User: The target is an F5/8 type C domain-containing protein from Hexacorallia, possibly just one domain of it: MFLIAACGPLGMEDRRIQDSQINSSSDWDGFHRAALARLHNEMSGGDKGAWSAKEKQIGEYLQIDLGQVTWITHAATQGRHEIDREINQWVMSYKLTYSDDGAEWKEYKEAGQTKVFSANRDRDSVVTNPLFPAIKSRYIRFLPLTWYKHISMRVEIYGCGL
The starting binder is a nanobody: QVQLVESGGGLVQAGGSLRLSCAASGRTSNIYMYGWFRQAPGKEREFVAVVIVGFGFADYAHSVKGRFTISRDNAKNTVYLQMNSLKPEDTAVYYCAVADENSGGFDDAYWGQGTQVTVSS

This is the structural model for those sequences.
């Protein structure tokens, strides 16, 4: 018999994951930095409402360091928040990679094939994807594969035990 | 340097079917994905379907899921949109788009001229 661990969001939205734990392959500029990629973040001051990559290309990623090996059970994404609703940017699909040491990365697979996740089709709707099997790792990367207008995203990850 | 030619549009009764084709020519060796979009008069162009070459991944707008199927013939550089159970709200100009290698967005894509689909009630 095992005890069910407490499970839920891992701390993007509520900032238990610190800004220094959120990194990216590149940022459009300092107002589009990785740390703005928190689920439900809204543009404020000069800061924009999501992380945006420097380039619109395959290979860009958003990385989260959980600080310790953690079970990850779900991933959620949103597009870029924008007050005037004139800028429409979101990731439409992505894959995940994960690592224990930040150096050796594995692609997340289901039934032996890289899993491509359906993501967003508008700015603000949350799309949550289950991971079956769950990922046990310290680091996770979102790697956008398709997008509308630009690579811009907000995310949350869910799991058990921080 | 990719040219796209859509065909297969027309007038159809509600509940009917159409199959759209989009033939790509020119520099086709680096095509990463094919997409279908549509635009009704006075509305923004909206996403319909996408297929990513190499991943076996296809996806659809919620409004067409279960009724439309995107497929491709890689040997002919042609993508298809099979549209079943058509509704009057599917009336639009349908556009094919392709994005080349290392692009996952349609902003810098090559677009076809469009083909009209009209669904009468």
């Amino acid at each position: 018999m095992f005890l069910i661990a407490a499970c839920g969001p891992l701390g993007m939205e509520d900032r238990r994951i610190q800004d220094s734990q959120i990194n990216s392959s590149s940022d459009w500029d300092g107002f589009h930095r990785a740390a703005l990629a928190r689920l439900h973040n809204e543009m404020s001051g000069g800061d924009k409402g999501a992380w945006s990559a420097k380039e619109k290309q395959i290979g860009e990623y958003l990385q989260i360091d959980l600080g310790q090996v953690t079970w990850i059970t779900h991933a959620a994404t949103q597009g870029r928040h924008e007050i005037d609703r004139e800028i429409n940017q979101w990731v439409m699909s992505y894959k995940l990679t994960y690592s224990d040491d930040g150096a050796e990365w594995k692609e997340y697979k289901e039934a032996g094939q890289t899993k491509v996740f359906s993501a967003n089709r508008d700015r603000d709707s949350v799309v949550t994807n289950p991971l079956f099997p769950a990922i046990k790792s310290r680091y996770i990367r979102f790697l956008p594969l398709t997008w509308y207008k630009h690579i811009s995203m907000r995310v949350e990850i869910y799991g058990c035990g921080l | 340097q990719v040219q796209l030619v859509e065909s297969g549009g027309g007038l159809v009764q509600a509940g009917g079917s159409l199959r759209l084709s989009c033939a790509a020519s020119g520099r086709t060796s680096n095509i990463y994905m094919y997409g279908w979009f549509r635009q009704a008069p006075g509305k923004e162009r909206e996403f319909v379907a996408v297929v990513i070459v190499g991943f076996g991944f296809a996806d659809y707008a919620h409004s067409v899921k279960g009724r439309f199927t995107i497929s491709r013939d890689n040997a002919k550089n042609t993508v298809y949109l099979q549209m079943n159970s058509l509704k009057p709200e599917d009336t639009a100009v349908y556009y094919c788009a392709v994005a080349d290698e290392n692009s996952g967005g349609f902003d810098d894509a090559y677009w076809g001229q469009g083909t009209q689909v009209t669904v009468s009630s």
Where do they meet?

Advisor: The site spans the target's strand residues Met92, Ser93, Lys95 and Leu145 to Tyr148, plus loops carrying Lys56 to Ile58, Thr114, Val116 to Ser118, Arg121 and Lys149. Numbering is sequential along each chain, with no antibody scheme. All structures and binding effects here are predictions, not measurements.

User: Each trial mutates the best design so far, the parent. What does G104L/D107R do in CDR3?

Advisor: It is predicted to weaken binding greatly. The binder's Gly104 makes a backbone hydrogen bond with the target's Trp147, while Asp107 forms a salt bridge with target Lys56 and a hydrogen bond to the backbone of target Lys149. The variant cannot be placed reliably. Leucine may strain the loop and arginine may repel the lysines, but their effects cannot be separated.

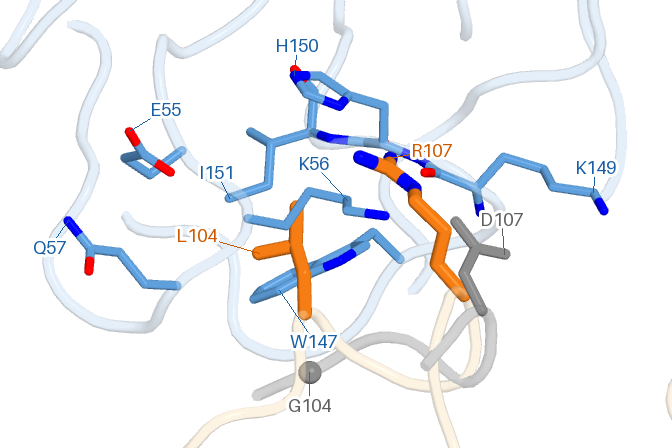
G104L/D107R laid onto the parent's pose near target Lys56, Trp147 and Lys149, with old side chains gray, new ones orange and target residues blue. Dashes in these pictures mark polar contacts in a single prediction; the text goes by what most predictions agree on, which may be fewer bonds.

User: And N102Y, in the same loop?

Advisor: This is predicted to weaken binding. Asn102 only grazes the target's Lys56, Gln57 and Ile58, and with tyrosine the pose becomes uncertain. A rigid ring may fit poorly beside that loop.

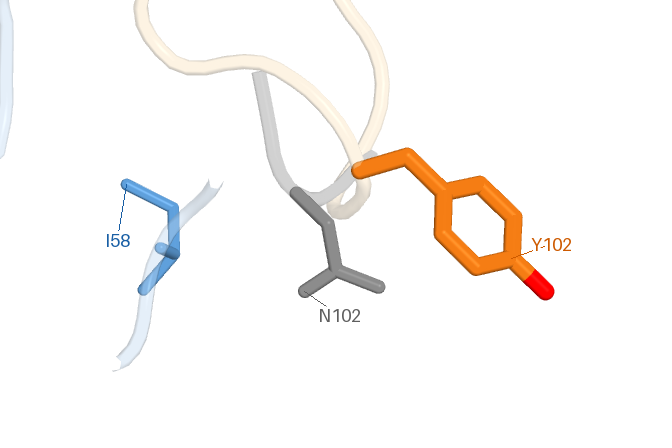
N102Y beside target Ile58.

User: What about Y32R in CDR1?

Advisor: Y32R is predicted to weaken binding sharply. Tyr32 rests against target Ile58 and hydrogen-bonds to the backbone of target Leu145. Arginine gives no dependable pose, perhaps because a flexible, charged chain cannot do both jobs.

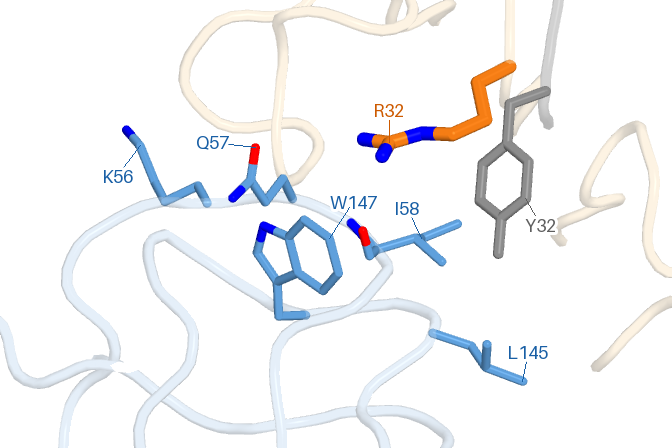
Y32R with target Ile58 and Leu145.

User: How does F106W fare?

Advisor: The larger ring is predicted to weaken binding greatly. Phe106 in CDR3 merely brushes target Trp147, and the variant has no clear placement. So marginal a contact does not explain the loss.

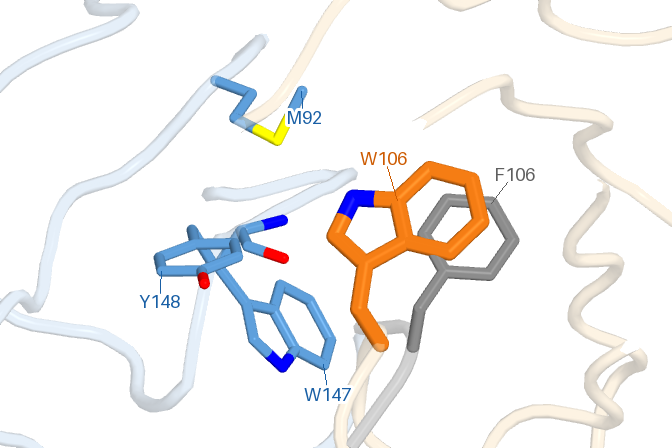
F106W near target Met92, Trp147 and Tyr148.

User: What happens with F55R in CDR2?

Advisor: It is predicted to weaken binding. Phe55 lies against the target's Val116 and Leu145, whereas the arginine variant's position is uncertain. These nonpolar side chains probably suit a ring better than a charge.

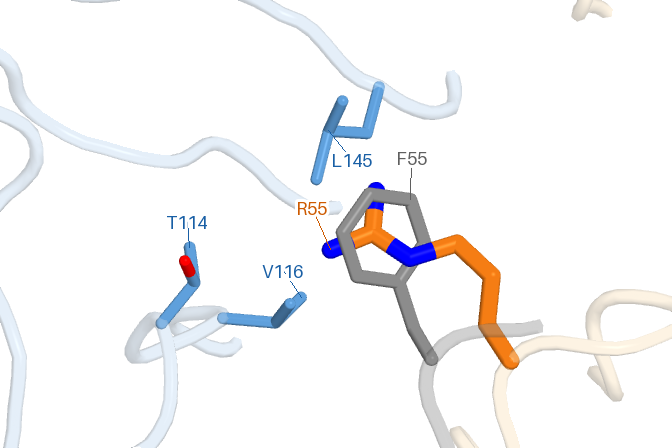
F55R with target Thr114, Val116 and Leu145.

User: And D108Y in CDR3?

Advisor: That mutation is predicted to weaken binding severely. Asp108 forms a salt bridge with target Lys56, and no reliable pose emerges with tyrosine. Losing the negative charge is a likely cause.

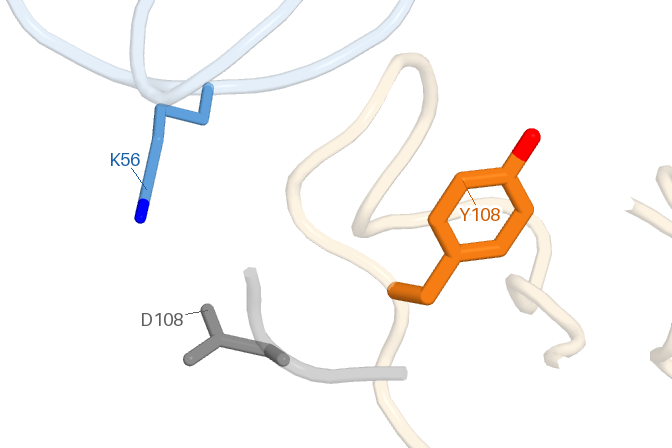
D108Y laid onto the parent's pose beside target Lys56.

User: What does I52M do in CDR2?

Advisor: Methionine is predicted to weaken binding greatly. Ile52 sits against target Thr146, and the variant cannot be positioned with confidence. Both side chains are hydrophobic, so a compact, branched shape may matter here.

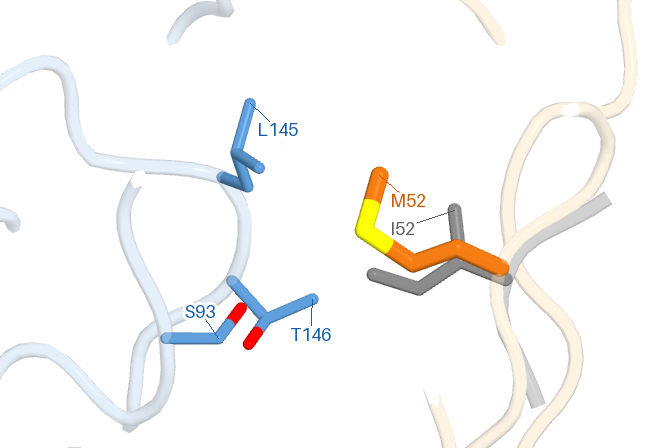
I52M near target Ser93, Leu145 and Thr146.

User: How about F55Y/N102R?

Advisor: Together they are predicted to strengthen binding, and this design becomes the parent. Tyr55 keeps the ring's contacts with target Val116 and Leu145, adds packing against target Thr114 and Lys95, and hydrogen-bonds to that lysine. Arg102, like the asparagine before it, only skims the target. The binder's Tyr32 also gains packing against Leu145. The contacts point toward Tyr55, but neither mutation is tested alone.

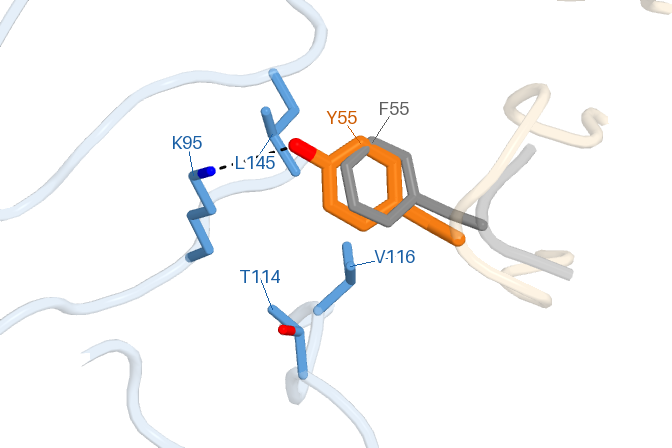
F55Y with target Lys95, Thr114, Val116 and Leu145.

User: What follows from Y55H?

Advisor: Histidine is predicted to weaken binding sharply. No trustworthy pose replaces Tyr55's packing and its hydrogen bond to target Lys95. The smaller, more polar ring may fall short of the lysine and cover target Val116 and Leu145 poorly.

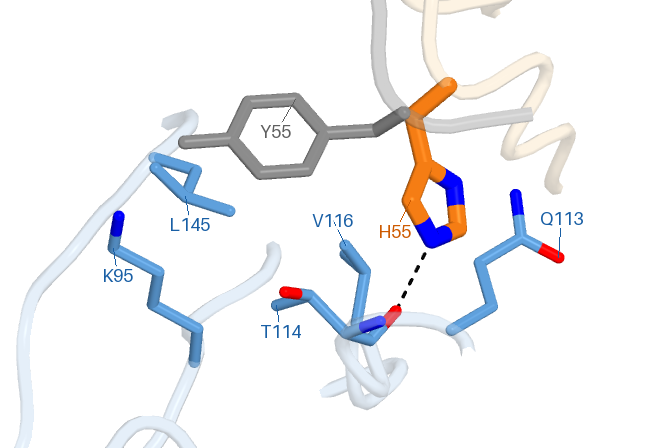
Y55H with target Lys95, Val116 and Leu145.

User: And F57V, also in CDR2?

Advisor: F57V is predicted to weaken binding greatly. Phe57 spreads across the target's Ser93, Val116, Phe117 and Ser118. Valine leaves the pose unresolved and is probably too small to cover that surface.

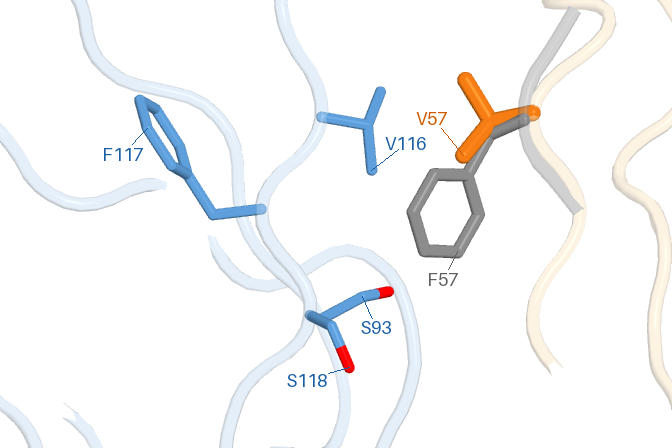
F57V laid onto the parent's pose near target Ser93, Val116, Phe117 and Ser118.

User: What about G105I in CDR3?

Advisor: It is predicted to weaken binding. Gly105 has only a glancing contact with target Trp147, and the variant's placement is doubtful. The contacts offer little explanation, though isoleucine may restrict a bend that glycine allows.

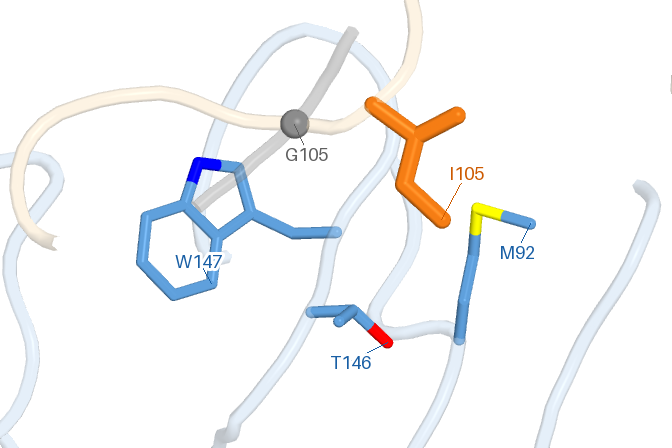
G105I near target Met92, Thr146 and Trp147.

User: How does I52L fare?

Advisor: Leucine is predicted to strengthen binding and is carried forward. It keeps isoleucine's contact with target Thr146 and also reaches target Leu145. Moving the branch one carbon outward may improve the fit without adding methionine's flexibility.

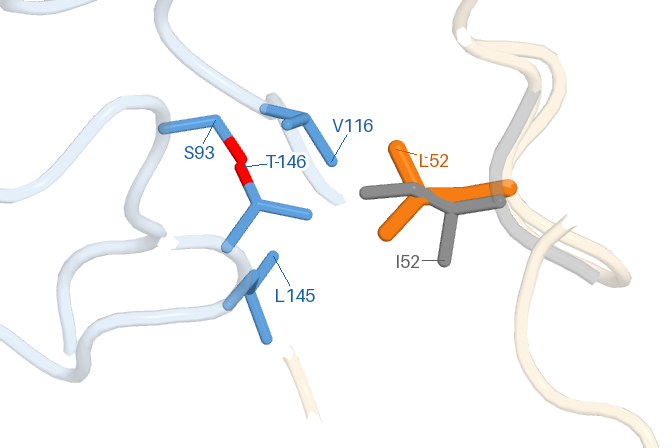
I52L with target Leu145 and Thr146.

User: What does M33N do in CDR1?

Advisor: This mutation is predicted to weaken binding severely. Met33 nestles against target Thr146, which asparagine hardly reaches. The binder's neighboring Tyr32 also loses its hydrogen bond to the backbone of target Leu145, suggesting that the longer, nonpolar methionine helps seat CDR1.

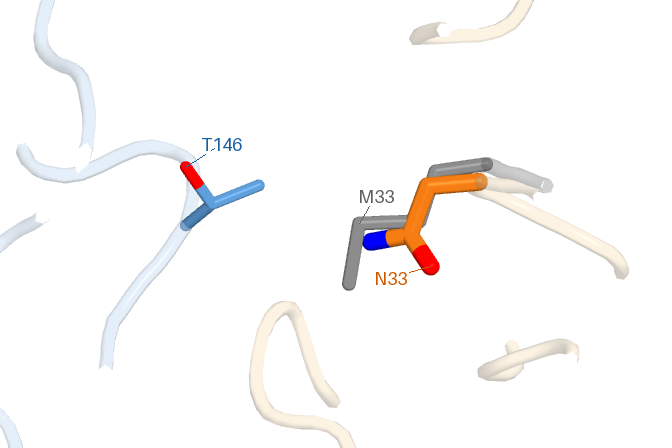
M33N beside target Thr146.

User: And D59N/G105R?

Advisor: The pair is predicted to weaken binding greatly. Asp59 in CDR2 hydrogen-bonds to target Ser118 and forms a salt bridge with target Arg121, while Gly105 just brushes target Trp147. The variant has no reliable pose. Asparagine removes the charge needed for the bridge, and arginine may disturb CDR3, so either could be responsible.

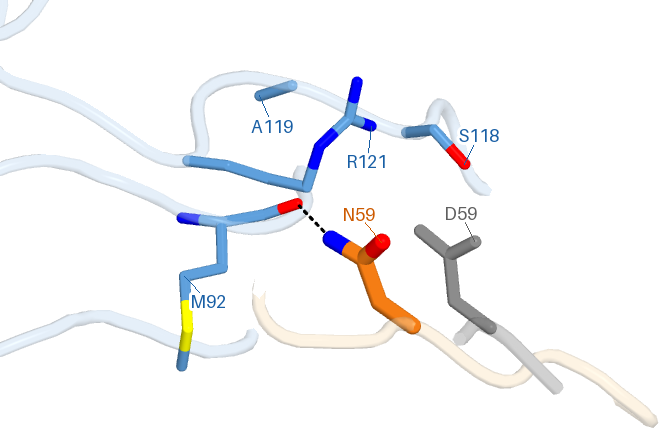
D59N with target Ser118 and Arg121.

User: What happens with S103N/D107E in CDR3?

Advisor: This combination is predicted to strengthen binding, so both mutations join the parent. Ser103 grazes target Trp147, and Asn103 remains peripheral, near Trp147 and target Lys56. In the outgoing parent, Asp107 forms its salt bridge with target Lys149; Glu107 pairs with Lys56 while still resting against Lys149. The longer acid may sit better between the lysines, though its contribution is not isolated.

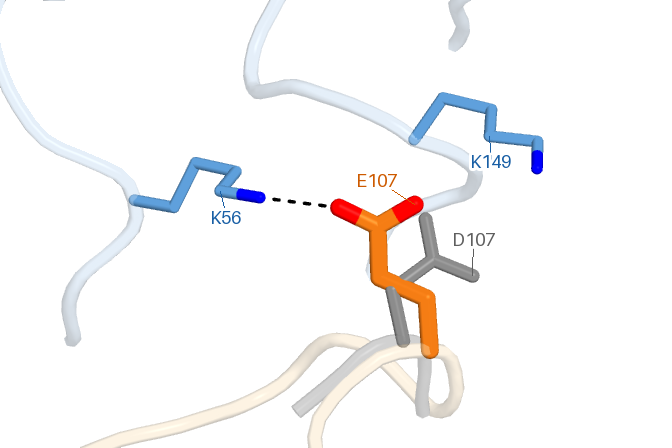
D107E with target Lys56 and Lys149.

User: How about R102G?

Advisor: R102G is predicted to strengthen binding and is kept. Arg102 only skims the target's Lys56, Gln57 and Ile58, whereas Gly102 makes a backbone-to-backbone hydrogen bond with Ile58. Removing the side chain plausibly gives CDR3 the room and freedom to approach.

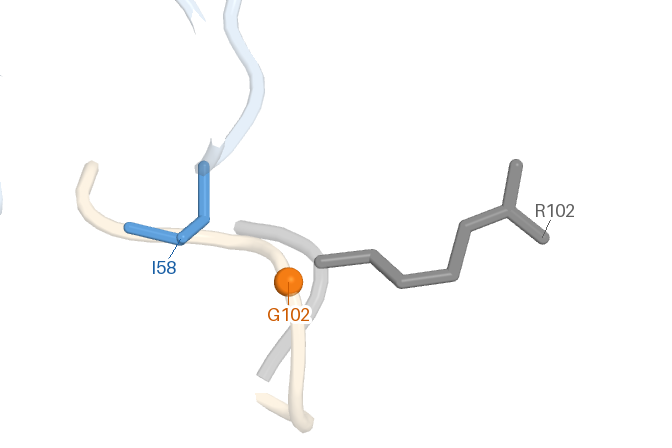
R102G beside target Ile58.

User: Which design comes out best overall?

Advisor: The one carrying I52L/F55Y/N102G/S103N/D107E: QVQLVESGGGLVQAGGSLRLSCAASGRTSNIYMYGWFRQAPGKEREFVAVVLVGYGFADYAHSVKGRFTISRDNAKNTVYLQMNSLKPEDTAVYYCAVADEGNGGFEDAYWGQGTQVTVSS
Together these mutations are predicted to strengthen binding greatly over the start, and the interface is modelled with confidence. In this complex, Glu107 rests against target Lys149 and hydrogen-bonds to its backbone, while Asp108 supplies the salt bridge to target Lys56.

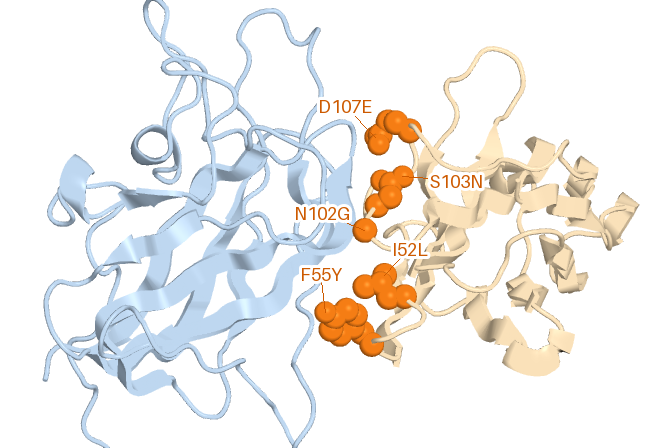
The whole final complex, with the target pale blue, the binder pale orange and side chains that differ from the start as orange spheres.

User: What does this target want from a binder?

Advisor: The predictions favor closely fitted nonpolar side chains over the target's Val116, Leu145 and Thr146, supplied by the binder's Met33, Leu52, Tyr55 and Phe57. Tyrosine suits places where a ring can both pack and hydrogen-bond, as Tyr32 does at target Ile58 and Leu145, and Tyr55 does near target Lys95. The framework's Phe47 covers target Met92 and Arg121, though no trial tests it.

Around that patch, they favor acids facing basic residues: binder Asp59 at target Arg121, and binder Glu107 and Asp108 near target Lys149 and Lys56. Glycines at binder positions 102 and 104 appear to let CDR3 pair its backbone with the target's.

They disfavor arginine at binder positions 32 and 55, smaller side chains at 33, 55 and 57, methionine at 52, tyrosine at 102 and extra bulk at 104 to 106. Removing the acids also looks costly, although the evidence at 59, 104 and 107 comes only from paired mutations.